Side-chain substitutions in a minibinder against NrdR

A phenylalanine, set among aliphatic side chains on a helix, marked the hydrophobic center of this site on the transcriptional repressor NrdR. A neighboring helix supplied an aspartate and an arginine, and a nearby loop added further charges. The binder was an 81-residue minibinder that faced the site mainly with its β-strands.

Target sequence: MRCPKCQHNGTRVLDSRPSDESRSIKRRRECEKCLQRFTTYETVEERPLLIIKKDGMREEFSSDKMLRGLVRACEKRPVPLETLEKMVLDVERTLRNEGKQEVRSQDVGELVMERLAKIDDVAYVRFASVYRQFKDINVFIKELTELMNKN

Starting binder: GWKIEIIRTIEIDGREVYVLKFYDDDDDDDDDDDREYILEVAVKLNGRLHVGIDDEYGVYDDDEIEEVARKVYYRLMERLQ

The predicted pose of the binder on its target:
Amino acid sequence: MRCPKCQHNGTRVLDSRPSDESRSIKRRRECEKCLQRFTTYETVEERPLLIIKKDGMREEFSSDKMLRGLVRACEKRPVPLETLEKMVLDVERTLRNEGKQEVRSQDVGELVMERLAKIDDVAYVRFASVYRQFKDINVFIKELTELMNKN
Amino acid sequence: GWKIEIIRTIEIDGREVYVLKFYDDDDDDDDDDDREYILEVAVKLNGRLHVGIDDEYGVYDDDEIEEVARKVYYRLMERLQ
């Protein structure tokens, strides 16, 4: 690693400790040439996860946007915010572990609905009615009834 | 299993509004009392169906259904703004 003071390409690690809830590694380093000490943080590189919307446009995955949608779906429902936060992290992790850089918004919505169905039936229906964008009452009844009766 | 059924269609502010009930059909004890259900409303706006759903299960008389449906409808419309 290049020293920030003298630009020598050689440093040694004096200390390493977990940081930011073990999401990064804080390292104290010393330049091998000028002995300048400095701190670096190492994190896992994450590529942008792109959501392909129904209109074909691409949008970067936003955990905050997903959480806001879930909070809205759970309005006045006895669902702790922490439960929704953990769900967002789990959905994001699931999508990234599949190794795809681009995913359809329909697939993201299905992952959310699968988890929400185990948490709250009203919130599940609210989310599905928005996310599936039904155009006809009979299609809504048929498809949502089928979705709710999946295990 | 879960069911969604149309109870009736009403008119609110010049719009056709479907009133639905949402319930679990597996409760064998419900024929002694009126079955509890969650009331839903559905309205078509700009070619898309929008659905509002009440917060809790309830038992509703025929006279109460339209009152609750209007409550759910106006809450849905406020959310869509």

Every structure here was computed, and every verdict on binding came from prediction rather than measurement. In the starting model, binder Ile4, Leu20, Leu49 and Val51 surrounded that phenylalanine, target Phe140. At each step, a script made substitutions in the best binder so far, called the template, which was replaced only when a variant was predicted to bind better.

Step 1 tried I4S+F22W+I53L. On the binder's first strand, Ile4 had touched target Phe140, Ile141, Leu144 and Met148. Phe22, on its second, had met target Asp121, Val125 and Met148, and Ile53, on its fourth, target Val122, Val125 and Arg126. The variant was expected to fall far short of the template in binding, and no reliable complex emerged. Serine may have stripped away hydrophobic contact, or tryptophan may have crowded the interface.

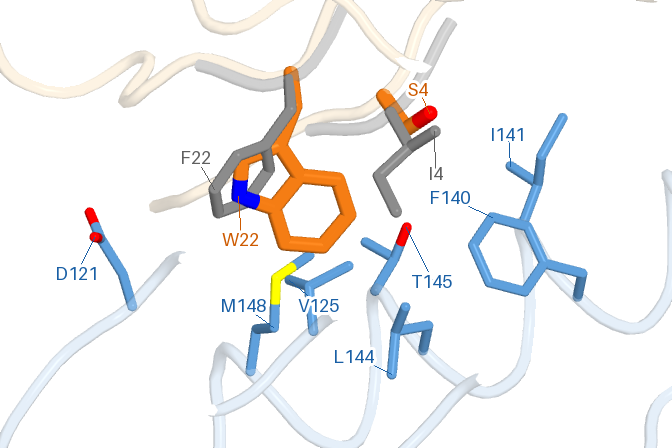
F22W and I4S overlaid on the template's pose, with old side chains gray, new ones orange and target residues, including Asp121, Phe140 and Met148, blue. Here and below, any dashes link polar atoms that lie close in one sampled model; the text follows the consensus of the predictions, so the two can differ.

Step 2, F22H+V51L, changed binder Phe22 again, along with fourth-strand Val51, which had rested on target Ser129 and Phe140. With these in place, the target was predicted to be engaged less well. Both new residues kept the old partners, and histidine added a hydrogen bond to target Asp121, so the contacts did not explain the decline.

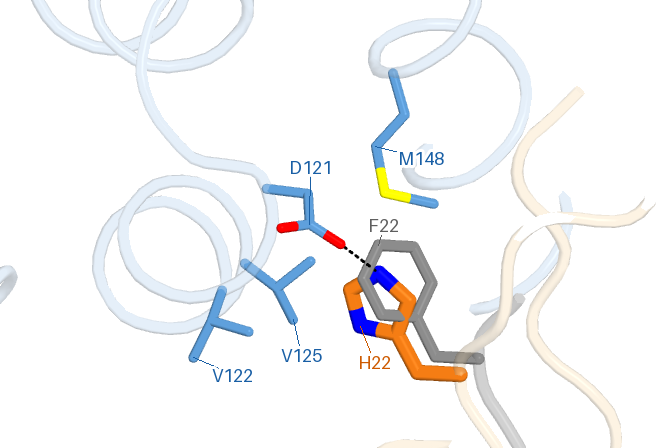
F22H beside target Asp121, Val125 and Met148.

Step 3 was V51W+D55Q+R75Q. Besides Val51, it replaced the binder's loop residue Asp55, which had touched target Lys76 and Arg77 and formed a salt bridge with Arg126, and its helix residue Arg75, near target Lys76. This left a weaker predicted binder. Trp51 reached target Val125 and Arg126 and hydrogen-bonded to Ser129, but the salt bridge disappeared, as did the bond from binder Tyr57 to target Asp121. Those polar losses may have outweighed the added packing.

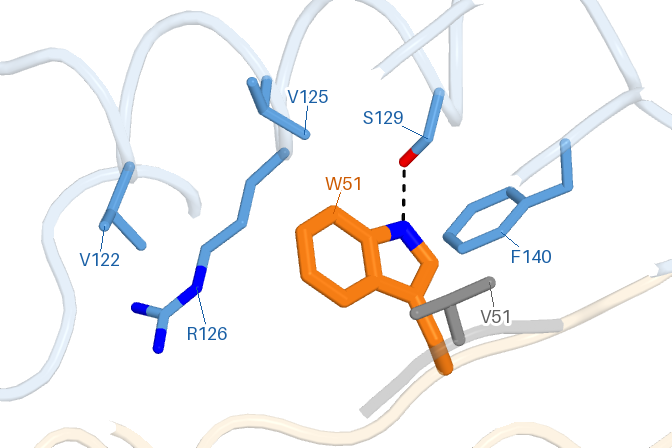
V51W among target Val125, Arg126, Ser129 and Phe140.

Step 4 introduced L20A+F22L+V51L. Binder Leu20, on the same strand as Phe22, had lain against target Ile137 and shared Phe140 with binder Val51. The set was predicted to strongly disfavor complex formation, and the binder could not be placed with confidence. Alanine plausibly left a hollow over the hydrophobic patch, though its effect was not isolated.

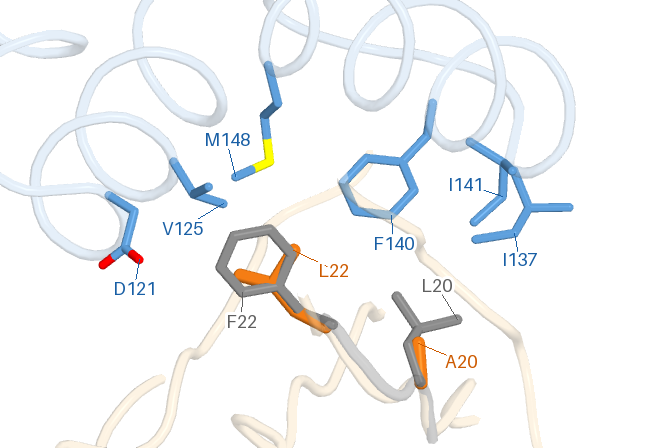
F22L and L20A with target Val125, Ile137, Phe140 and Met148.

Step 5 tried K44E+L49Y. Binder Lys44, on the third strand, had hydrogen-bonded to the backbone of target Lys135. Binder Leu49 had paired backbones with target Phe134 and touched Lys135, Ile137 and Phe140. Expected binding fell far below the template's, with no dependable pose. Glutamate could not donate lysine's hydrogen bond, and tyrosine may have been too large for leucine's niche.

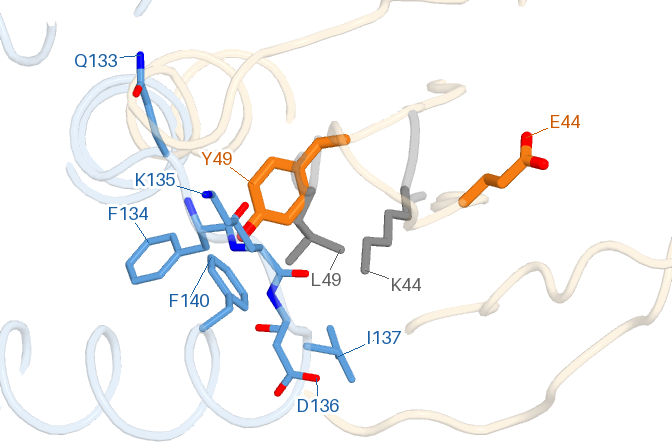
L49Y and K44E overlaid on the template's pose, near target Phe134, Lys135 and Phe140.

Step 6, F22R+E40I+I53Q, replaced three binder residues around target Val125: Phe22 and Ile53 had pressed against it, and third-strand Glu40 had grazed it. Predicted engagement was far worse, and the complex was uncertain. Bringing arginine and glutamine onto a partly nonpolar surface probably carried a desolvation cost.

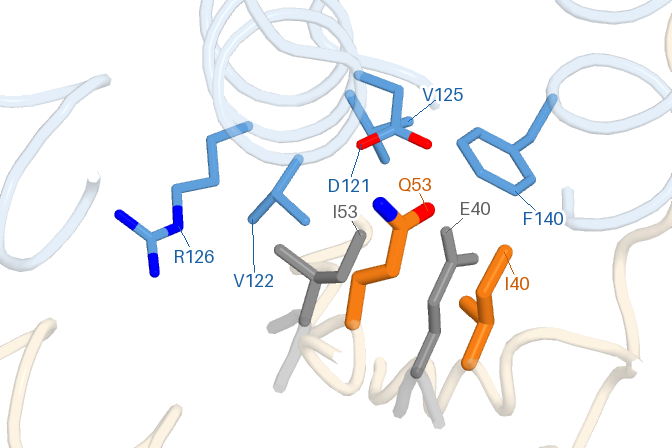
I53Q and E40I with target Val122, Val125 and Arg126.

Step 7 was G1L+Y18F+G47Y. Binder Tyr18, on the second strand, had touched target Ile137, while the two loop glycines had only brushed target Asn149 and Lys135. The substitutions left a weaker binder in the prediction. Leu1 settled against target Asn149 and Phe18 kept its partner, but elsewhere binder Asp55 lost its backbone hydrogen bond and Ile4 left target Phe140. A small shift of the whole binder may have been responsible.

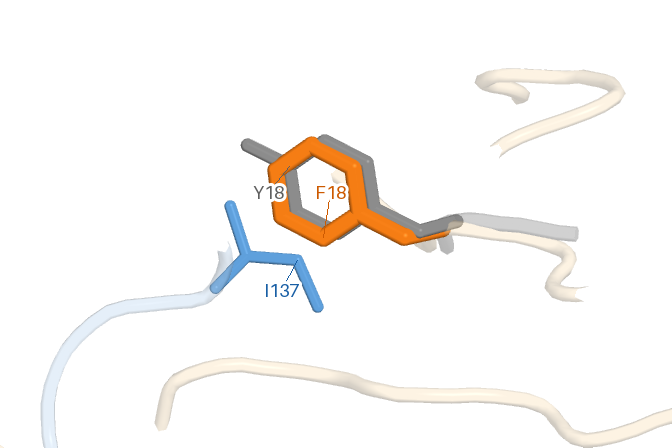
Y18F next to target Ile137.

Step 8 made A42L+V51E. Binder Ala42, on the third strand, had scarcely reached target Ile137, and Val51 had covered target Ser129 and Phe140. The pair was computed to disfavor complex formation. Leu42 gained target Ile137 and Phe140, but binder positions 4, 49 and 51 all lost that ring. Leucine perhaps displaced its neighbors, and a carboxylate likely suited the aromatic surface poorly.

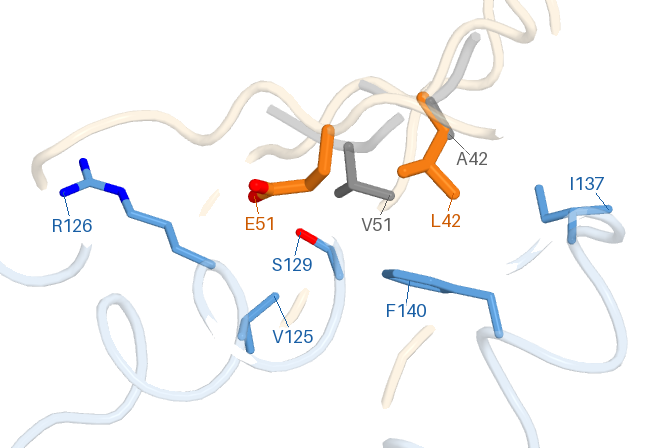
V51E and A42L near target Ser129, Ile137 and Phe140.

Step 9, Y18T+F22Q+A42F, altered two binder positions by target Ile137 and the ring that had met target Val125 and Met148. The variant was expected to bind much less well than the template and had no trustworthy pose. Removing two aromatic contacts while putting a ring in alanine's place may have spoiled the fit.

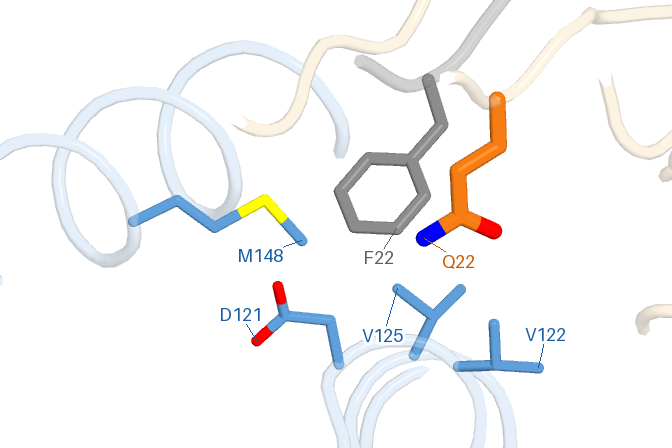
F22Q beside target Asp121, Val125 and Met148.

Step 10 tried A42I+E56R+R79M at strand, loop and helix positions that had lightly touched target Ile137, Arg77 and Arg72, respectively. With these in place, modelled engagement was far worse, and no convincing complex formed. Bulk at position 42 or a new positive charge beside the target's basic loop could have been the cause.

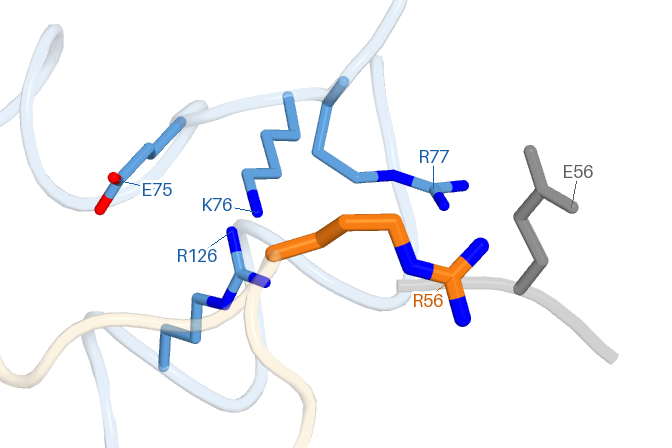
E56R overlaid on the template's pose, near target Lys76, Arg77 and Arg126.

Step 11 was I4Y+Y18W+F22H. The old side chains had together covered the target's hydrophobic stretch from Ile137 to Met148. The result was a much weaker predicted binder whose placement was unresolved. Larger rings at positions 4 and 18 may have held the sheet away from the helix.

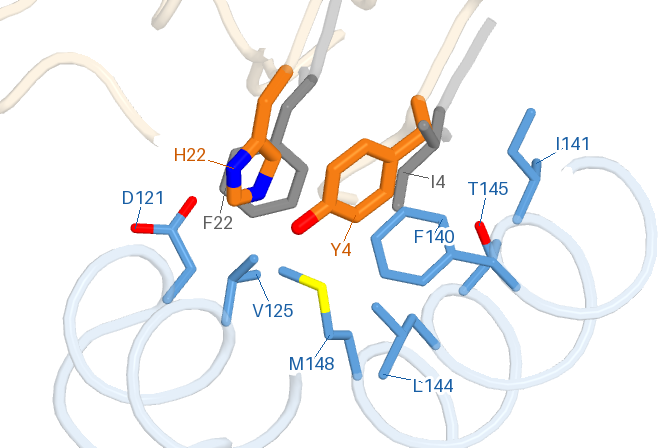
I4Y and F22H with target Asp121, Ile141, Leu144 and Met148.

Step 12, Y18L+D55Y, replaced the binder's tyrosine on target Ile137 and its aspartate paired with target Arg126. It was predicted to disfavor complex formation heavily, and gave no reliable structure. Loss of the salt bridge was a plausible contributor, as in step 3.

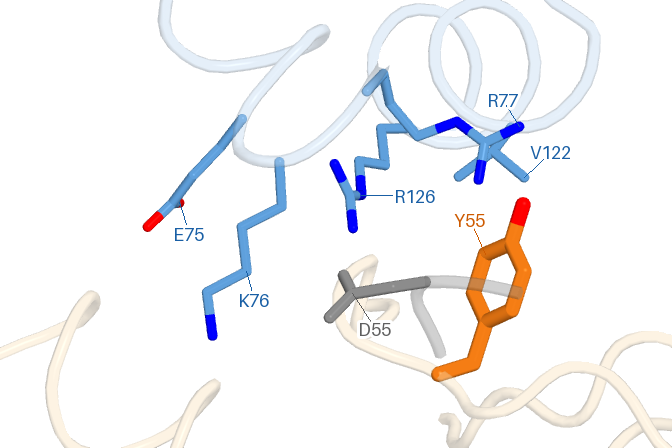
D55Y overlaid on the template's pose, by target Lys76, Arg77 and Arg126.

Step 13 introduced F22L+E40I+D54N. Binder Phe22 had contacted target Asp121, Val125 and Met148. Its Glu40 had skimmed target Val125 and Phe140, and its loop residue Asp54 target Val122 and Arg126. The variant was expected to surpass the template in binding, and replaced it. Leu22 kept target Met148, Ile40 and Asn54 made only glancing contact, and binder Leu20 gained target Ile141. The contacts explained little, though removing a charge beside hydrophobic surface may have helped. F22L and E40I had each appeared in a poorly rated set, showing how companions can obscure a usable substitution.

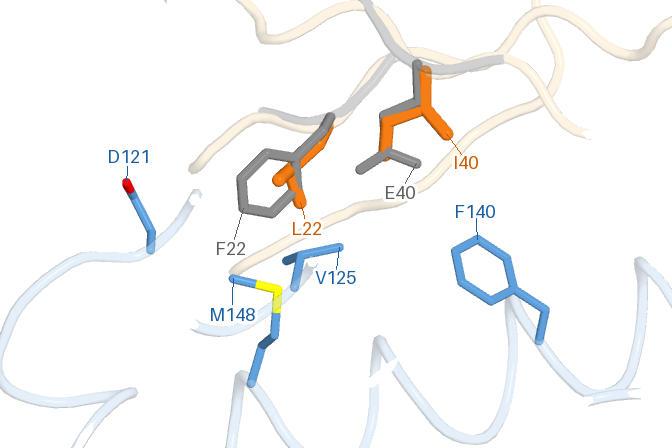
F22L and E40I with target Asp121, Val125, Phe140 and Met148.

Step 14 made G52D+I53A on the fourth strand. Binder Gly52 had lacked a steady partner, and Ile53 had leaned on target Val125 and Arg126. With the pair in place, the target was predicted to be engaged better, and the variant became the template. Asp52 formed a salt bridge with target Arg126, and Ala53 made a backbone hydrogen bond to it. Binder Ile40 now packed against target Val125, and Val51 gained a backbone bond to target Ser129. The smaller side chain may have let the strand approach while the acid secured the arginine.

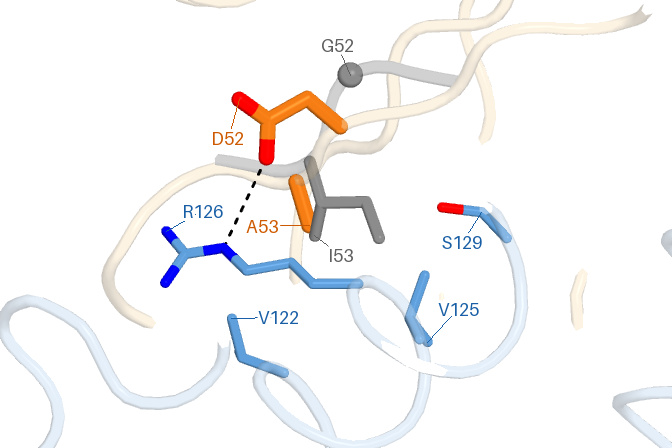
I53A and G52D beside target Val125, Arg126 and Ser129.

Step 15 tried Y57H+R75E. The binder's loop residue Tyr57 had touched and hydrogen-bonded to target Asp121, and its Arg75 had sat near the like charge of target Arg126. This left a far weaker predicted binder with no credible pose. Histidine may have been too short to keep the bond, and any relief of repulsion evidently did not compensate.

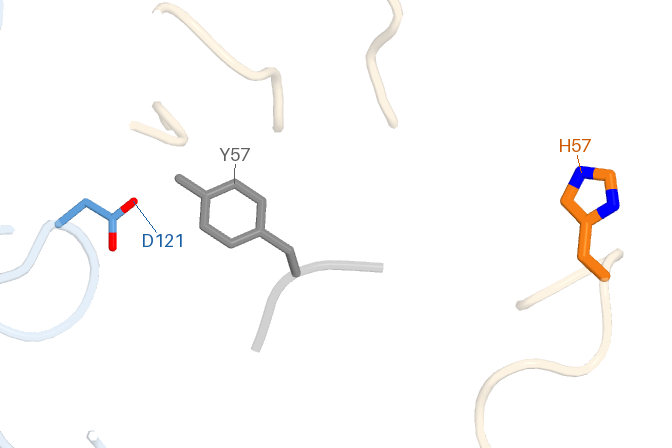
Y57H overlaid on the template's pose, next to target Asp121.

Step 16 was I4V+L22E+A42L. The isoleucine had touched target Ile141 and Leu144, the leucine Asp121 and Met148, and the alanine, marginally, Ile137. The set was computed to strongly disfavor complex formation. Val4 kept both partners, but Glu22 put a negative charge beside target Asp121, a likely source of repulsion. As in step 8, Leu42 reached target Ile137 and Phe140 while binder Leu20 and Leu49 each lost hold of one, again suggesting crowding.

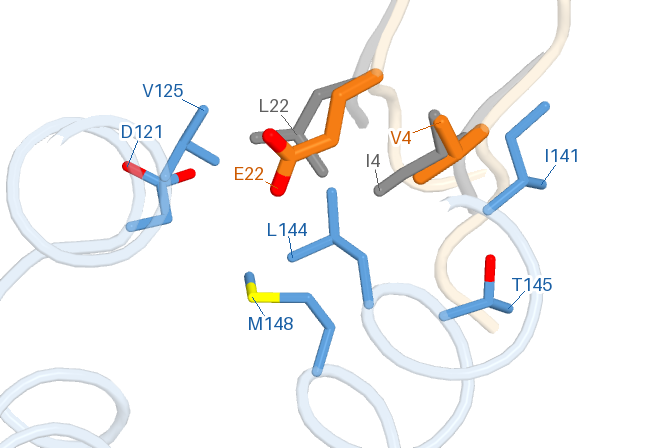
I4V and L22E with target Asp121, Ile141, Leu144 and Met148.

Step 17, D55Y+Y57L, changed the binder loop where Asp55 had formed salt bridges with target Lys76 and Arg126 and Tyr57 had bonded to target Asp121. The variant was expected to fall short of the template. Tyr55 lay against target Glu75, Lys76 and Arg126 and kept the backbone bond to Arg77, while Leu57 found no stable partner. Packing apparently could not replace the lost polar interactions.

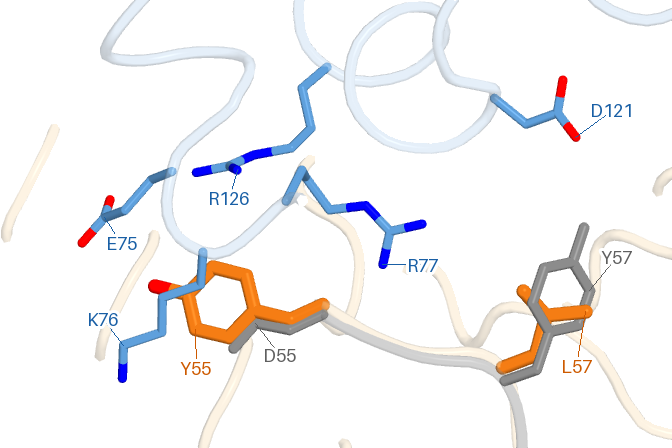
D55Y and Y57L near target Lys76, Asp121 and Arg126.

Step 18 introduced K44Y+R48I+H50K. Binder Lys44 had bonded to the backbone of target Lys135, Arg48 had rested on target Gln133, and His50 had made no lasting contact. Predicted engagement improved, and all three were carried forward. Tyr44 packed against target Asp136 and hydrogen-bonded to the backbone of Ile137, while Ile48 touched target Gln133 and Lys135. Lys50 stayed unengaged. A closer fit to this target loop probably outweighed binder Val51's loss of target Ser129.

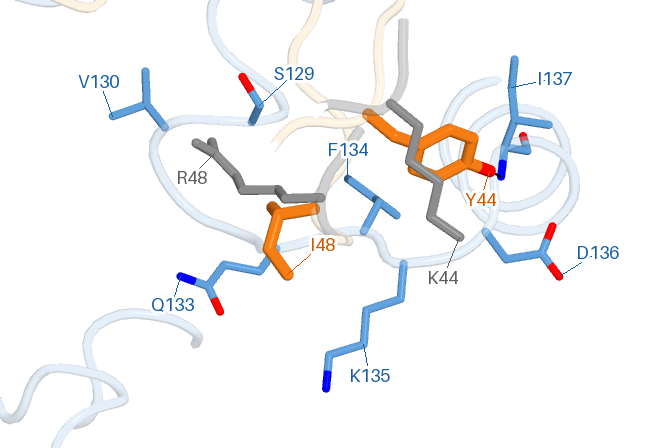
R48I and K44Y with target Gln133, Lys135, Asp136 and Ile137.

Step 19 made W2Y+I4T+I6K along the binder's first strand. Trp2 had contacted target Asp121, Met148 and Asn149, Ile4 target Ile141, Leu144 and Thr145, and Ile6 target Ile137 and Ile141. The substitutions left a weaker predicted binder. Tyr2 lost target Asp121, Thr4 hydrogen-bonded to target Thr145 but lost Leu144, and Lys6 held no steady contact. The more polar strand likely covered the hydrophobic helix less well.

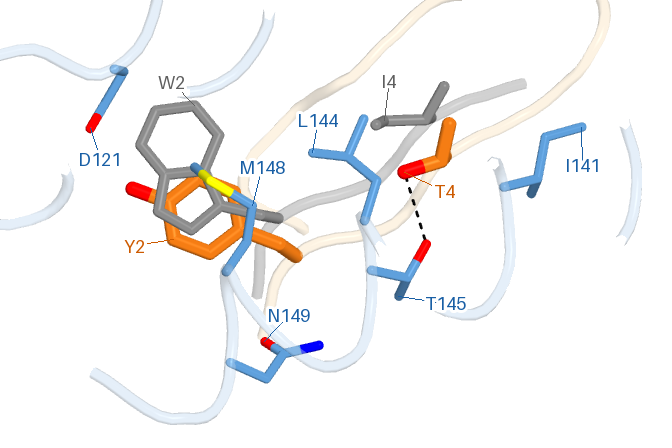
W2Y and I4T beside target Asp121, Ile141, Thr145 and Met148.

The best design was the one from step 18, carrying F22L+E40I+K44Y+R48I+H50K+G52D+I53A+D54N. It was predicted to bind far better than the start, with a confidently modelled interface.

Final binder: GWKIEIIRTIEIDGREVYVLKLYDDDDDDDDDDDREYILIVAVYLNGILKVDANDEYGVYDDDEIEEVARKVYYRLMERLQ

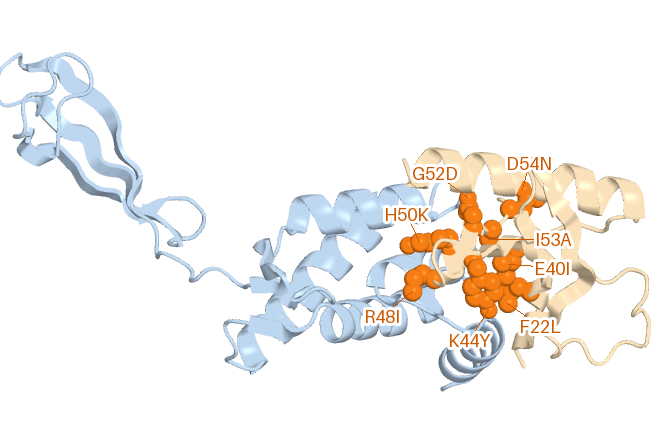
The whole final complex, with the target pale blue, the binder pale orange and side chains that differ from the start as orange spheres.

The predictions favored a hydrophobic sheet face against the target's stretch from Ile137 to Met148, built from binder Ile4, Ile6, Leu20, Leu22, Leu49 and Val51 and flanked by aromatic Trp2 and Tyr18. Binder Ile38 and Ile40 extended it onto target Val122 and Val125. Along the target loop from Gln133 to Asp136, the preferred design kept the backbone pairing of binder Leu49, with tyrosine at 44 and isoleucine at 48. On the charged side, it had aspartates at 52 and 55 for target Arg126, a small residue at 53, and tyrosine at 57 for target Asp121.

The predictions went against sets that put polar or charged residues at binder position 22, enlarged 42 or 51, made the first strand more polar, or removed the aspartate at 55 or the tyrosine at 57. Because substitutions always came in groups, these preferences for individual positions remained inferences.